# Changing a minibinder against a Sphingomonas DUF6883 domain-containing protein

Target, the DUF6883 domain-containing protein: MIGLPGIRVVEIAKVEAYLLNRDHPTGRAKATFFGRFGYDSSDPIAFAVALDRHGATRPIVRTSSNAYGIKHEVRCSLETPDGRNPCIVTIWLQPDGEAGCRLVTAYPADHR

Starting binder: MSEENREEFKRLLDQFWKEPLPEHETEAVNFLKSLSREDAEELLKEFEDDSDPVKYPYKQYLQ

Modelled complex:
């Protein structure tokens, strides 16, 4: 299974305030990780585009439903400016009755 | 583990999935930090499908 179909939404506020925010109380480890590979708060749109491309092109490794919609887990290689393309997980939620998915979170994969 | 802890973690996960704000992630992570490592890991396993987003930030504090 390859990539999420349809529209994907990556909220820029989540990227700026959380995923790339090195001062966030629970997000700073993620921000530090992504910063090591060339994504930082000086260009949050570049990171949002990379996350969208990850969801569009990498395998969906798990799909499940909960009370709020269909959850999709996508792994692995994130395209990064330094070309190291680390393995990450992106989690997406398609709300019930909607065609598109929105990014819930992103974090480094511990293993394949 | 106590039923109170299970019910509170479930509430925090439901809050997160209803509206996946960074603040809601922080709340759930901080709750896990308030428990013993054994209890927190038991909750992460019990709610495996819904707890994936908080597992990584929690594990970072264990280092």
């Amino acid at each position: 299974m390859i990539g999420l179909p349809g529209i994907r939404v990556v909220e820029i506020a989540k990227v700026e305030a959380y995923l790339l925010n090195r001062d966030h109380p629970t997000g700073r480890a993620k921000a530090t990780f992504f910063g090591r590979f060339g994504y930082d708060s000086s260009d949050p749109i570049a990171f949002a585009v990379a996350l969208d491309r990850h969801g569009a092109t990498r395998p969906i490794v798990r799909t499940s439903s909960n009370a709020y919609g269909i959850k999709h887990e996508v792994r692995c290689s994130l395209e990064t400016p330094d070309g190291r393309n680390p393995c990450i997980v992106t989690i997406w939620l398609q709300p019930d009755g909607e065609a598109g998915c929105r990014l819930v979170t992103a974090y480094p994969a511990d293993h394949r | 583990m106590s039923e109170e802890n299970r019910e509170e973690f479930k509430r925090l996960l439901d809050q997160f999935w209803k509206e996946p704000l960074p603040e809601h992630e922080t709340e759930a992570v901080n709750f896990l930090k308030s428990l013993s490592r054994e209890d927190a890991e038991e909750l992460l396993k019990e709610f495996e499908d819904d707890s994936d987003p908080v597992k990584y930030p929690y594990k970072q504090y264990l280092q």

All structures and binding outcomes described here were computed, not measured.

## Variant 1

Engineered into the starting binder, F to Y at position 16, K to R at 18, P to L at 20 and D to R at 52 greatly tightened predicted binding. Binder D52 had paired with target R62 but sat near the like-charged target E73. R52 reversed this, pairing with E73 and lying against R62 despite their shared charge. In a binder loop, L20 kept the backbone hydrogen bond to target K14 and added hydrophobic contact with target L93 and V104. Either change may have helped, while positions 16 and 18 kept their partners. This variant became the template, the design on which further changes were made.

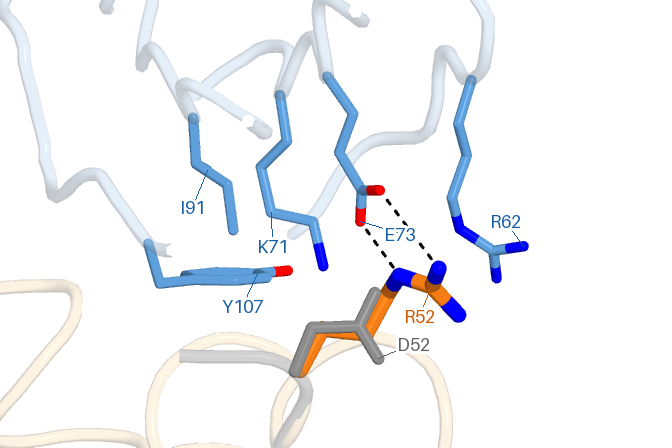
D to R at position 52, with the old side chain gray, the new one orange and target R62, K71, E73, I91 and Y107 blue. Throughout, dashed lines are the polar contacts of just the one model drawn; only those that persist from model to model count as bonds in the text.

## Variant 2

For E to F at position 48 and Y to R at 56, predicted binding was much lower. In the binder's fourth helix, E48 had paired with target R62, and Y56 had rested against target K30, Y107 and P108. Arginine may have repelled K30, but the variant could not be placed reliably.

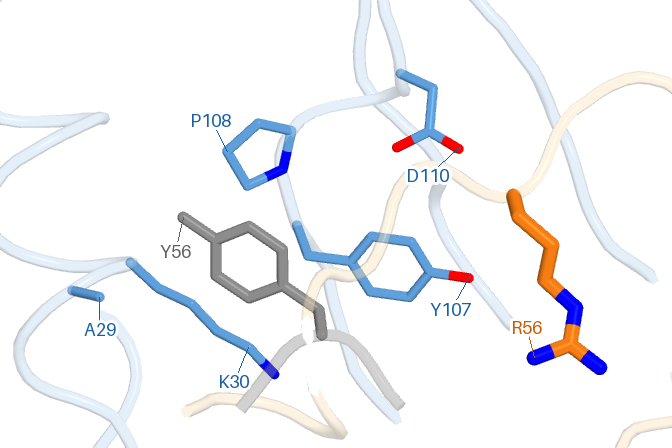
Y to R at position 56, overlaid on the template's pose near target K30, Y107 and P108.

## Variant 3

The variant with P to I at position 22 and D to S at both 49 and 50 was expected to bind far less strongly. Its placement was uncertain, but neutral serines could not have kept the salt bridges from binder D49 to target R62 and K71, or from binder D50 to K71.

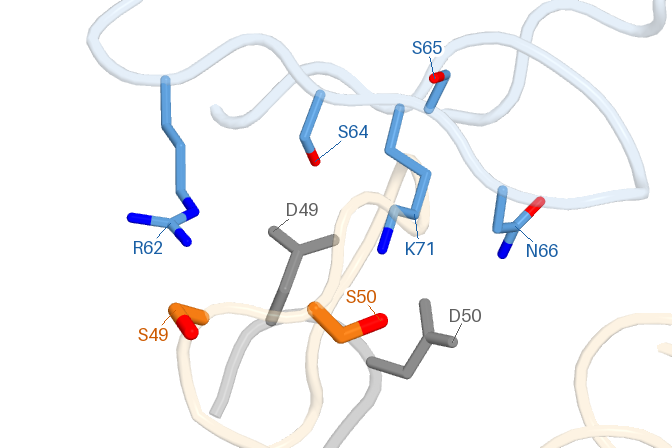
D to S at positions 49 and 50, overlaid on the template's pose near target R62, N66 and K71.

## Variant 4

With H to G at position 24, R to V at 52 and P to N at 57, modelled binding appeared sharply diminished. Binder V52 touched target I91 but gave up the salt bridge to target E73. New hydrogen bonds from binder N57 to target Y18 and the target T26 backbone apparently did not compensate. Glycine made no lasting contact and may have destabilized the binder's second helix.

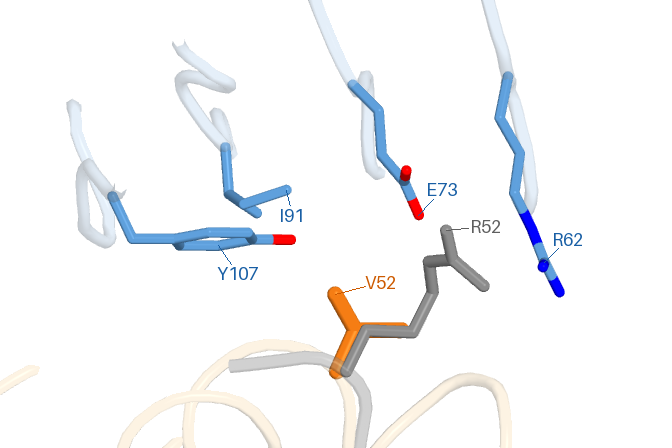
R to V at position 52, near target R62, E73 and I91.

## Variant 5

For Y to F at position 16, R to E at 52 and P to R at 57, the prediction was much weaker binding than the template's. No dependable pose emerged. Glutamate plausibly brought back the repulsion with target E73.

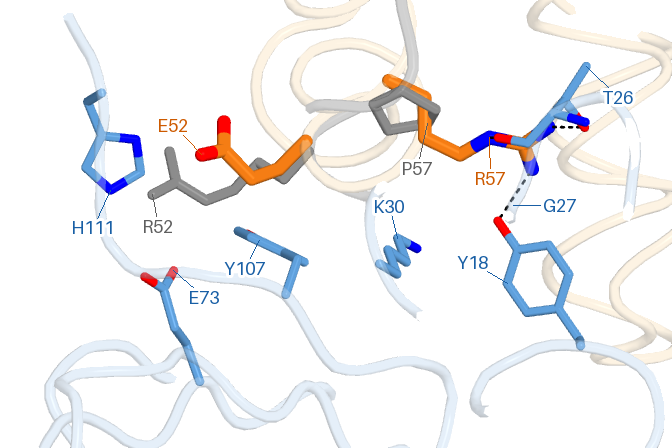
R to E at position 52 and P to R at 57, with target T26, K30 and E73.

## Variant 6

Put simply, R to D at position 52 and Y to W at 56 made the binder stick less tightly in the prediction. Binder W56 added contact with target A29. Binder D52 again paired with target R62 beside the negative target E73, while binder E48 lost its bridge to R62, suggesting a poorer arrangement of charges.

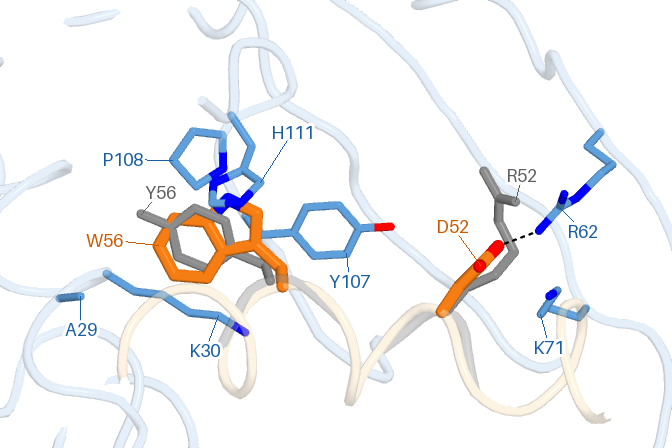
Y to W at position 56 and R to D at 52, with target A29, R62 and Y107.

## Variant 7

Built into the template, Y to V at position 16 and P to Q at 57 loosened predicted binding. Valine, perhaps too short, lost the contact that the aromatic ring had made with target V104. Binder Q57 hydrogen-bonded to target Y18 and T26, but binder E25 lost some of its hold on those same residues.

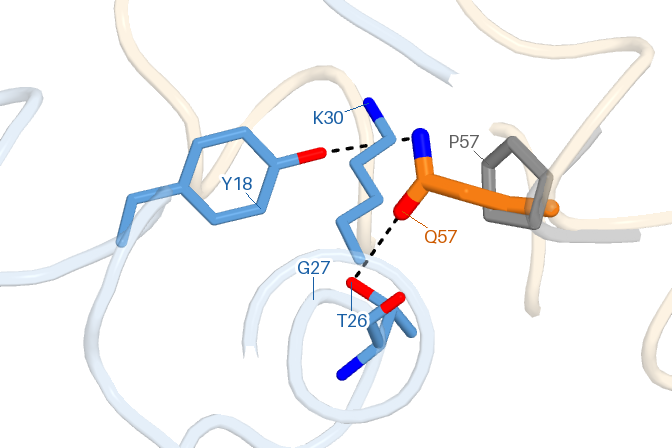
P to Q at position 57, near target Y18, T26 and K30.

## Variant 8

For Y to F at position 16 and R to N at 52, computed binding was lower. Binder F16 still touched target V104. Binder N52 offered target E73 a hydrogen bond in place of a salt bridge, possibly a poor exchange, and binder D49 traded its links to target S64 and K71 for a backbone hydrogen bond to K71.

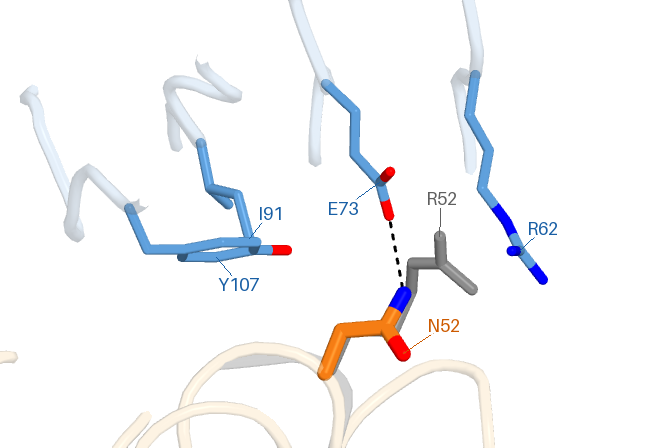
R to N at position 52, near target R62 and E73.

## Variant 9

The variant with R to A at position 18, D to L at 49 and Y to W at 56 was predicted to bind far less strongly. Its pose was unresolved. Alanine removed most of a side chain that had lain against target Y68, and leucine had no charge to offer target R62 and K71.

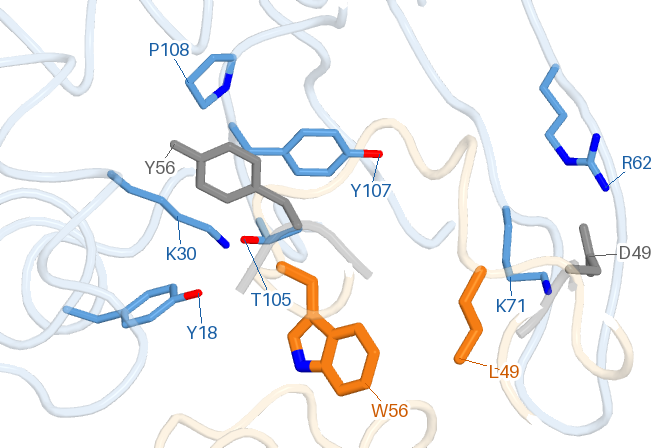
Y to W at position 56 and D to L at 49, overlaid on the template's pose near target R62, K71 and Y107.

## Variant 10

In the presence of R to P at position 18 and R to A at 52, predicted binding appeared greatly diminished. The complex was too uncertain to interpret, though proline may have distorted the binder's first helix, and alanine could not pair with target E73.

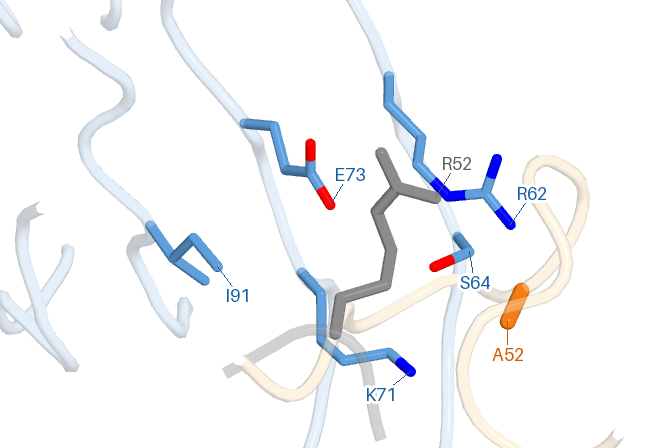
R to A at position 52, overlaid on the template's pose near target R62 and E73.

## Variant 11

With Y to F at position 16, P to V at 53 and P to R at 57, the computed verdict was weaker binding. Binder F16 and V53 kept contact with target V104 and I91, respectively. Binder R57 hydrogen-bonded to the target T26 backbone, while binder E25 and V29 lost contacts with T26. As in variants 4 and 7, a new bond from position 57 may have come at the expense of E25.

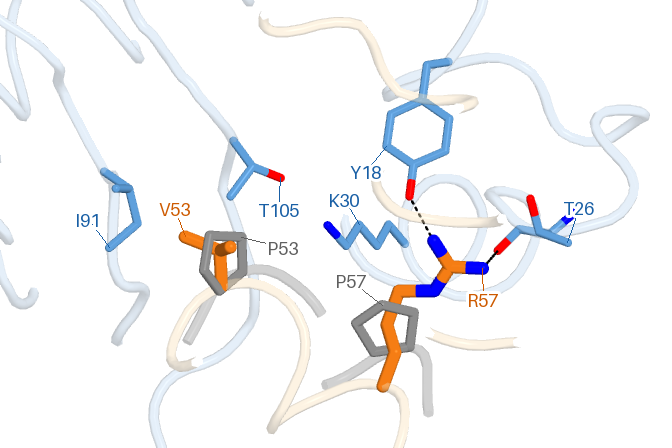
P to R at position 57 and P to V at 53, with target Y18, T26 and I91.

## Variant 12

In short, R to K at position 18, L to P at 20, P to V at 53 and Y to W at 56 made the modelled binder stick far less tightly. No trustworthy pose was found. Removing binder L20 probably sacrificed its hydrophobic contact with target L93 and V104.

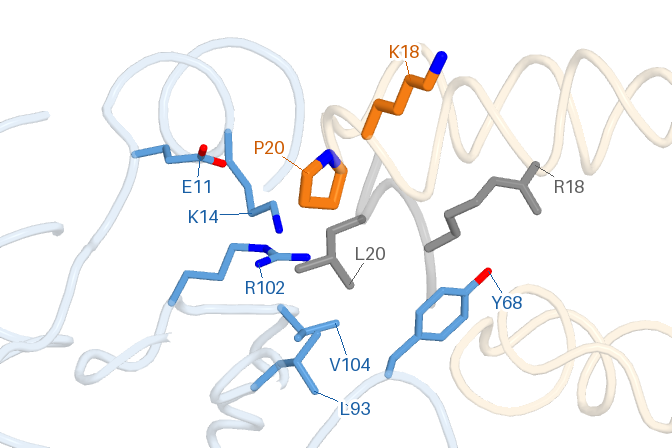
L to P at position 20 and R to K at 18, with target Y68, L93 and V104.

## Variant 13

Introduced into the template, R to M at position 18 and E to Y at 48 greatly loosened predicted binding. Binder R18 had touched target Y68, and binder E48 had paired with target R62. Both charges were gone, but without a reliable pose the cause remained open.

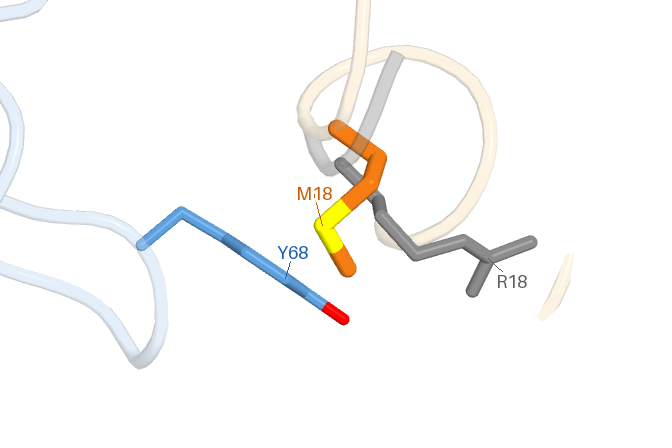
R to M at position 18, overlaid on the template's pose near target Y68.

## Variant 14

For T to V at position 26, R to E at 37 and Y to W at 56, predicted binding was higher. The larger ring of binder W56 reached target A29 while retaining target K30, Y107 and P108. Binder V26 stayed against target P25 and T26 without threonine's hydrogen bond, binder E37 made no lasting contact, and binder E48 lost its salt bridge. Broader packing may have helped, although tryptophan had also appeared in weaker variants and was never tried alone. This variant became the template.

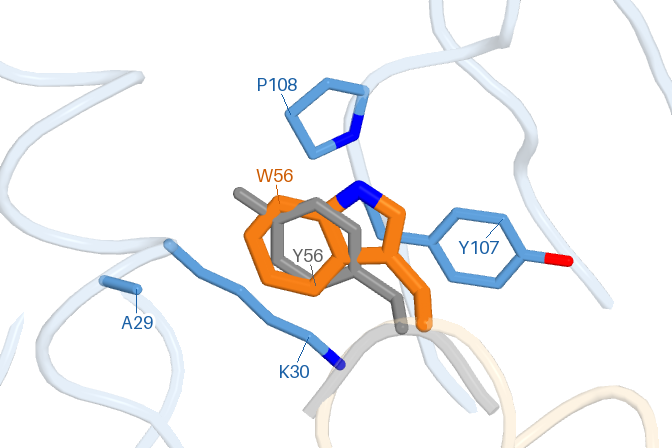
Y to W at position 56, near target A29, K30, Y107 and P108.

## Variant 15

The variant with L to F at position 20, D to I at 49, R to K at 52 and Q to E at 60 was expected to bind much less strongly. It could not be positioned with confidence. Isoleucine removed the acid facing target R62 and K71, and phenylalanine may have fitted poorly against target L93 and V104.

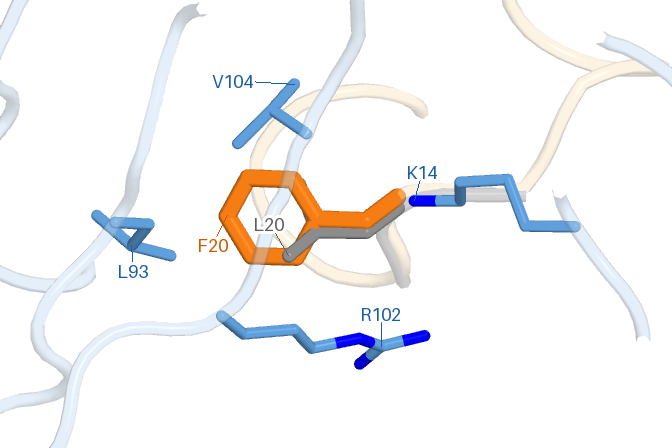
L to F at position 20, overlaid on the template's pose near target K14, L93 and V104.

## Variant 16

In the presence of L to D at position 21 and S to T at 34, modelled binding appeared enhanced. Neither binder position, in a loop and the second helix respectively, touched the target consistently before or after, so the contacts did not explain the gain. Both changes entered the template.

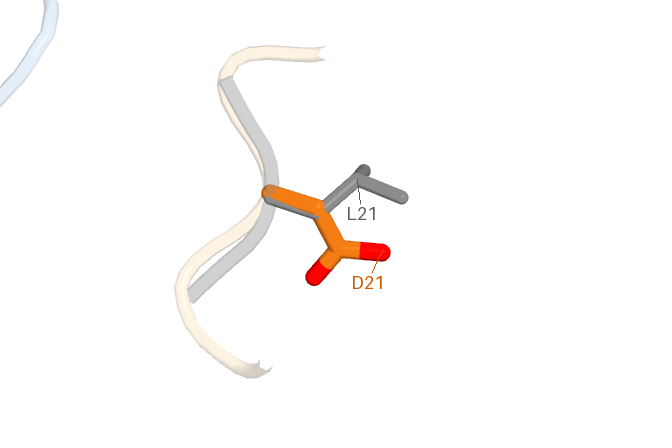
L to D at position 21, with no target residue close enough to draw.

## Variant 17

For R to S at position 18, P to H at 22, E to S at 25 and D to W at 50, the prediction was greatly weakened binding. The pose was uncertain. Binder E25 had hydrogen-bonded to target Y18 and T26 and paired with target K30, a network that short, neutral serine was unlikely to sustain. Tryptophan also removed the acid that had engaged target N66 and K71.

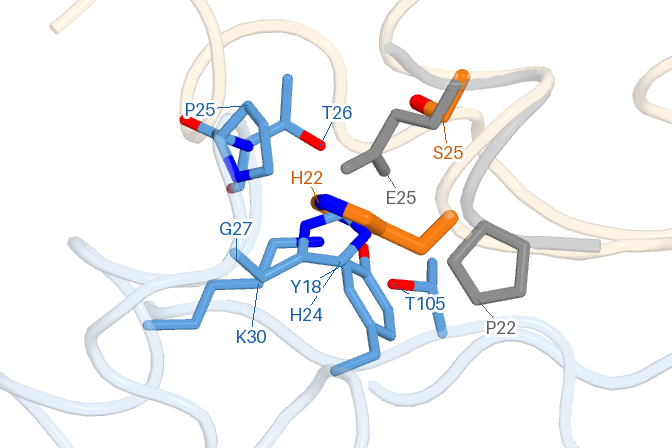
E to S at position 25 and P to H at 22, overlaid on the template's pose near target Y18, T26 and K30.

## Variant 18

Put simply, R to M at position 18, E to H at 23 and E to W at 48 were predicted to make the binder stick far less tightly. No clear placement emerged. Binder E23 had only grazed target H24, so losing binder R18 or E48, which again paired with target R62 in this template, may have mattered more.

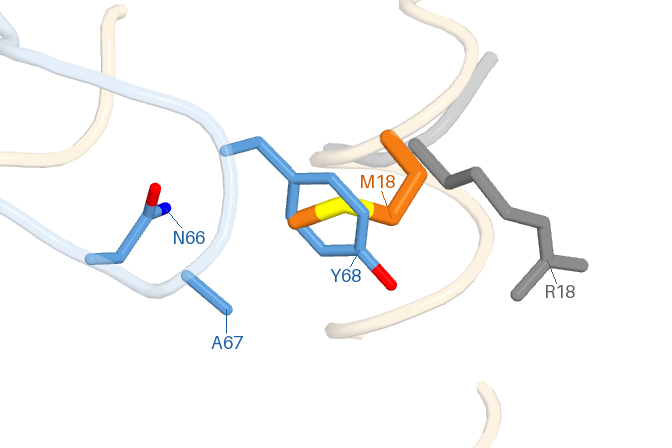
R to M at position 18, overlaid on the template's pose near target N66, A67 and Y68.

## Variant 19

Engineered into the template, W to Y at position 17, R to L at 18, P to L at 22 and E to R at 48 greatly loosened computed binding. The pose was again unreliable. Binder W17 had spanned target Y68, K71, L93 and V104, which a smaller ring might not cover, and binder R48 may have repelled target R62.

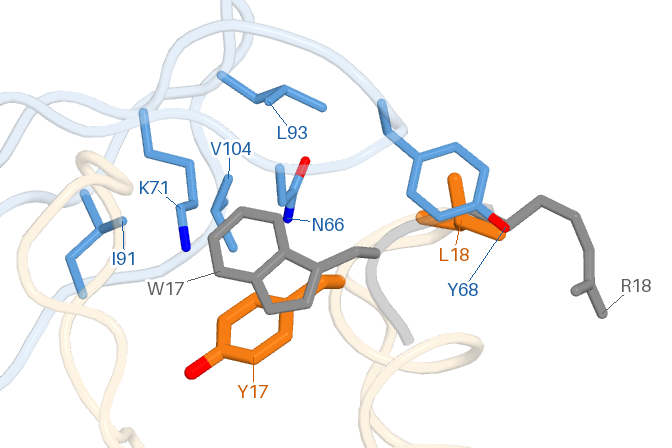
W to Y at position 17 and R to L at 18, overlaid on the template's pose near target Y68, K71, L93 and V104.

## The final design and what the target wants

Variant 16 was the best overall, with a confidently modelled interface and much stronger predicted binding than the start. It carried the changes from variants 1, 14 and 16.

Final binder: MSEENREEFKRLLDQYWRELDPEHEVEAVNFLKTLSEEDAEELLKEFEDDSRPVKWPYKQYLQ

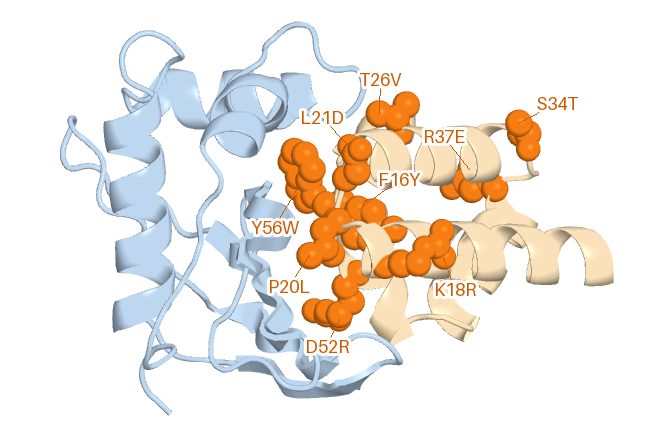
The final complex, with the target pale blue, the binder pale orange and side chains that differ from the start as orange spheres.

Because changes always came in groups, the preferences of individual positions were inferences. The predictions favored aromatic and hydrophobic side chains, binder Y16, W17 and L20, over the patch formed by target L93 and V104, with binder D14 and R18 against target Y68. They also favored a large aromatic at binder position 56 against target A29, K30, Y107 and P108. Compact nonpolar residues at binder positions 22, 26, 29 and 53 completed the packing.

Among charges, the predictions favored acids at binder positions 48 to 50 facing target R62 and K71, arginine at 52 facing target E73, and glutamate at 25 engaging target Y18, T26 and K30. They disfavored variants that removed these charges, replaced binder R18 or L20, or exchanged binder P57 for a polar side chain, even when it made new hydrogen bonds.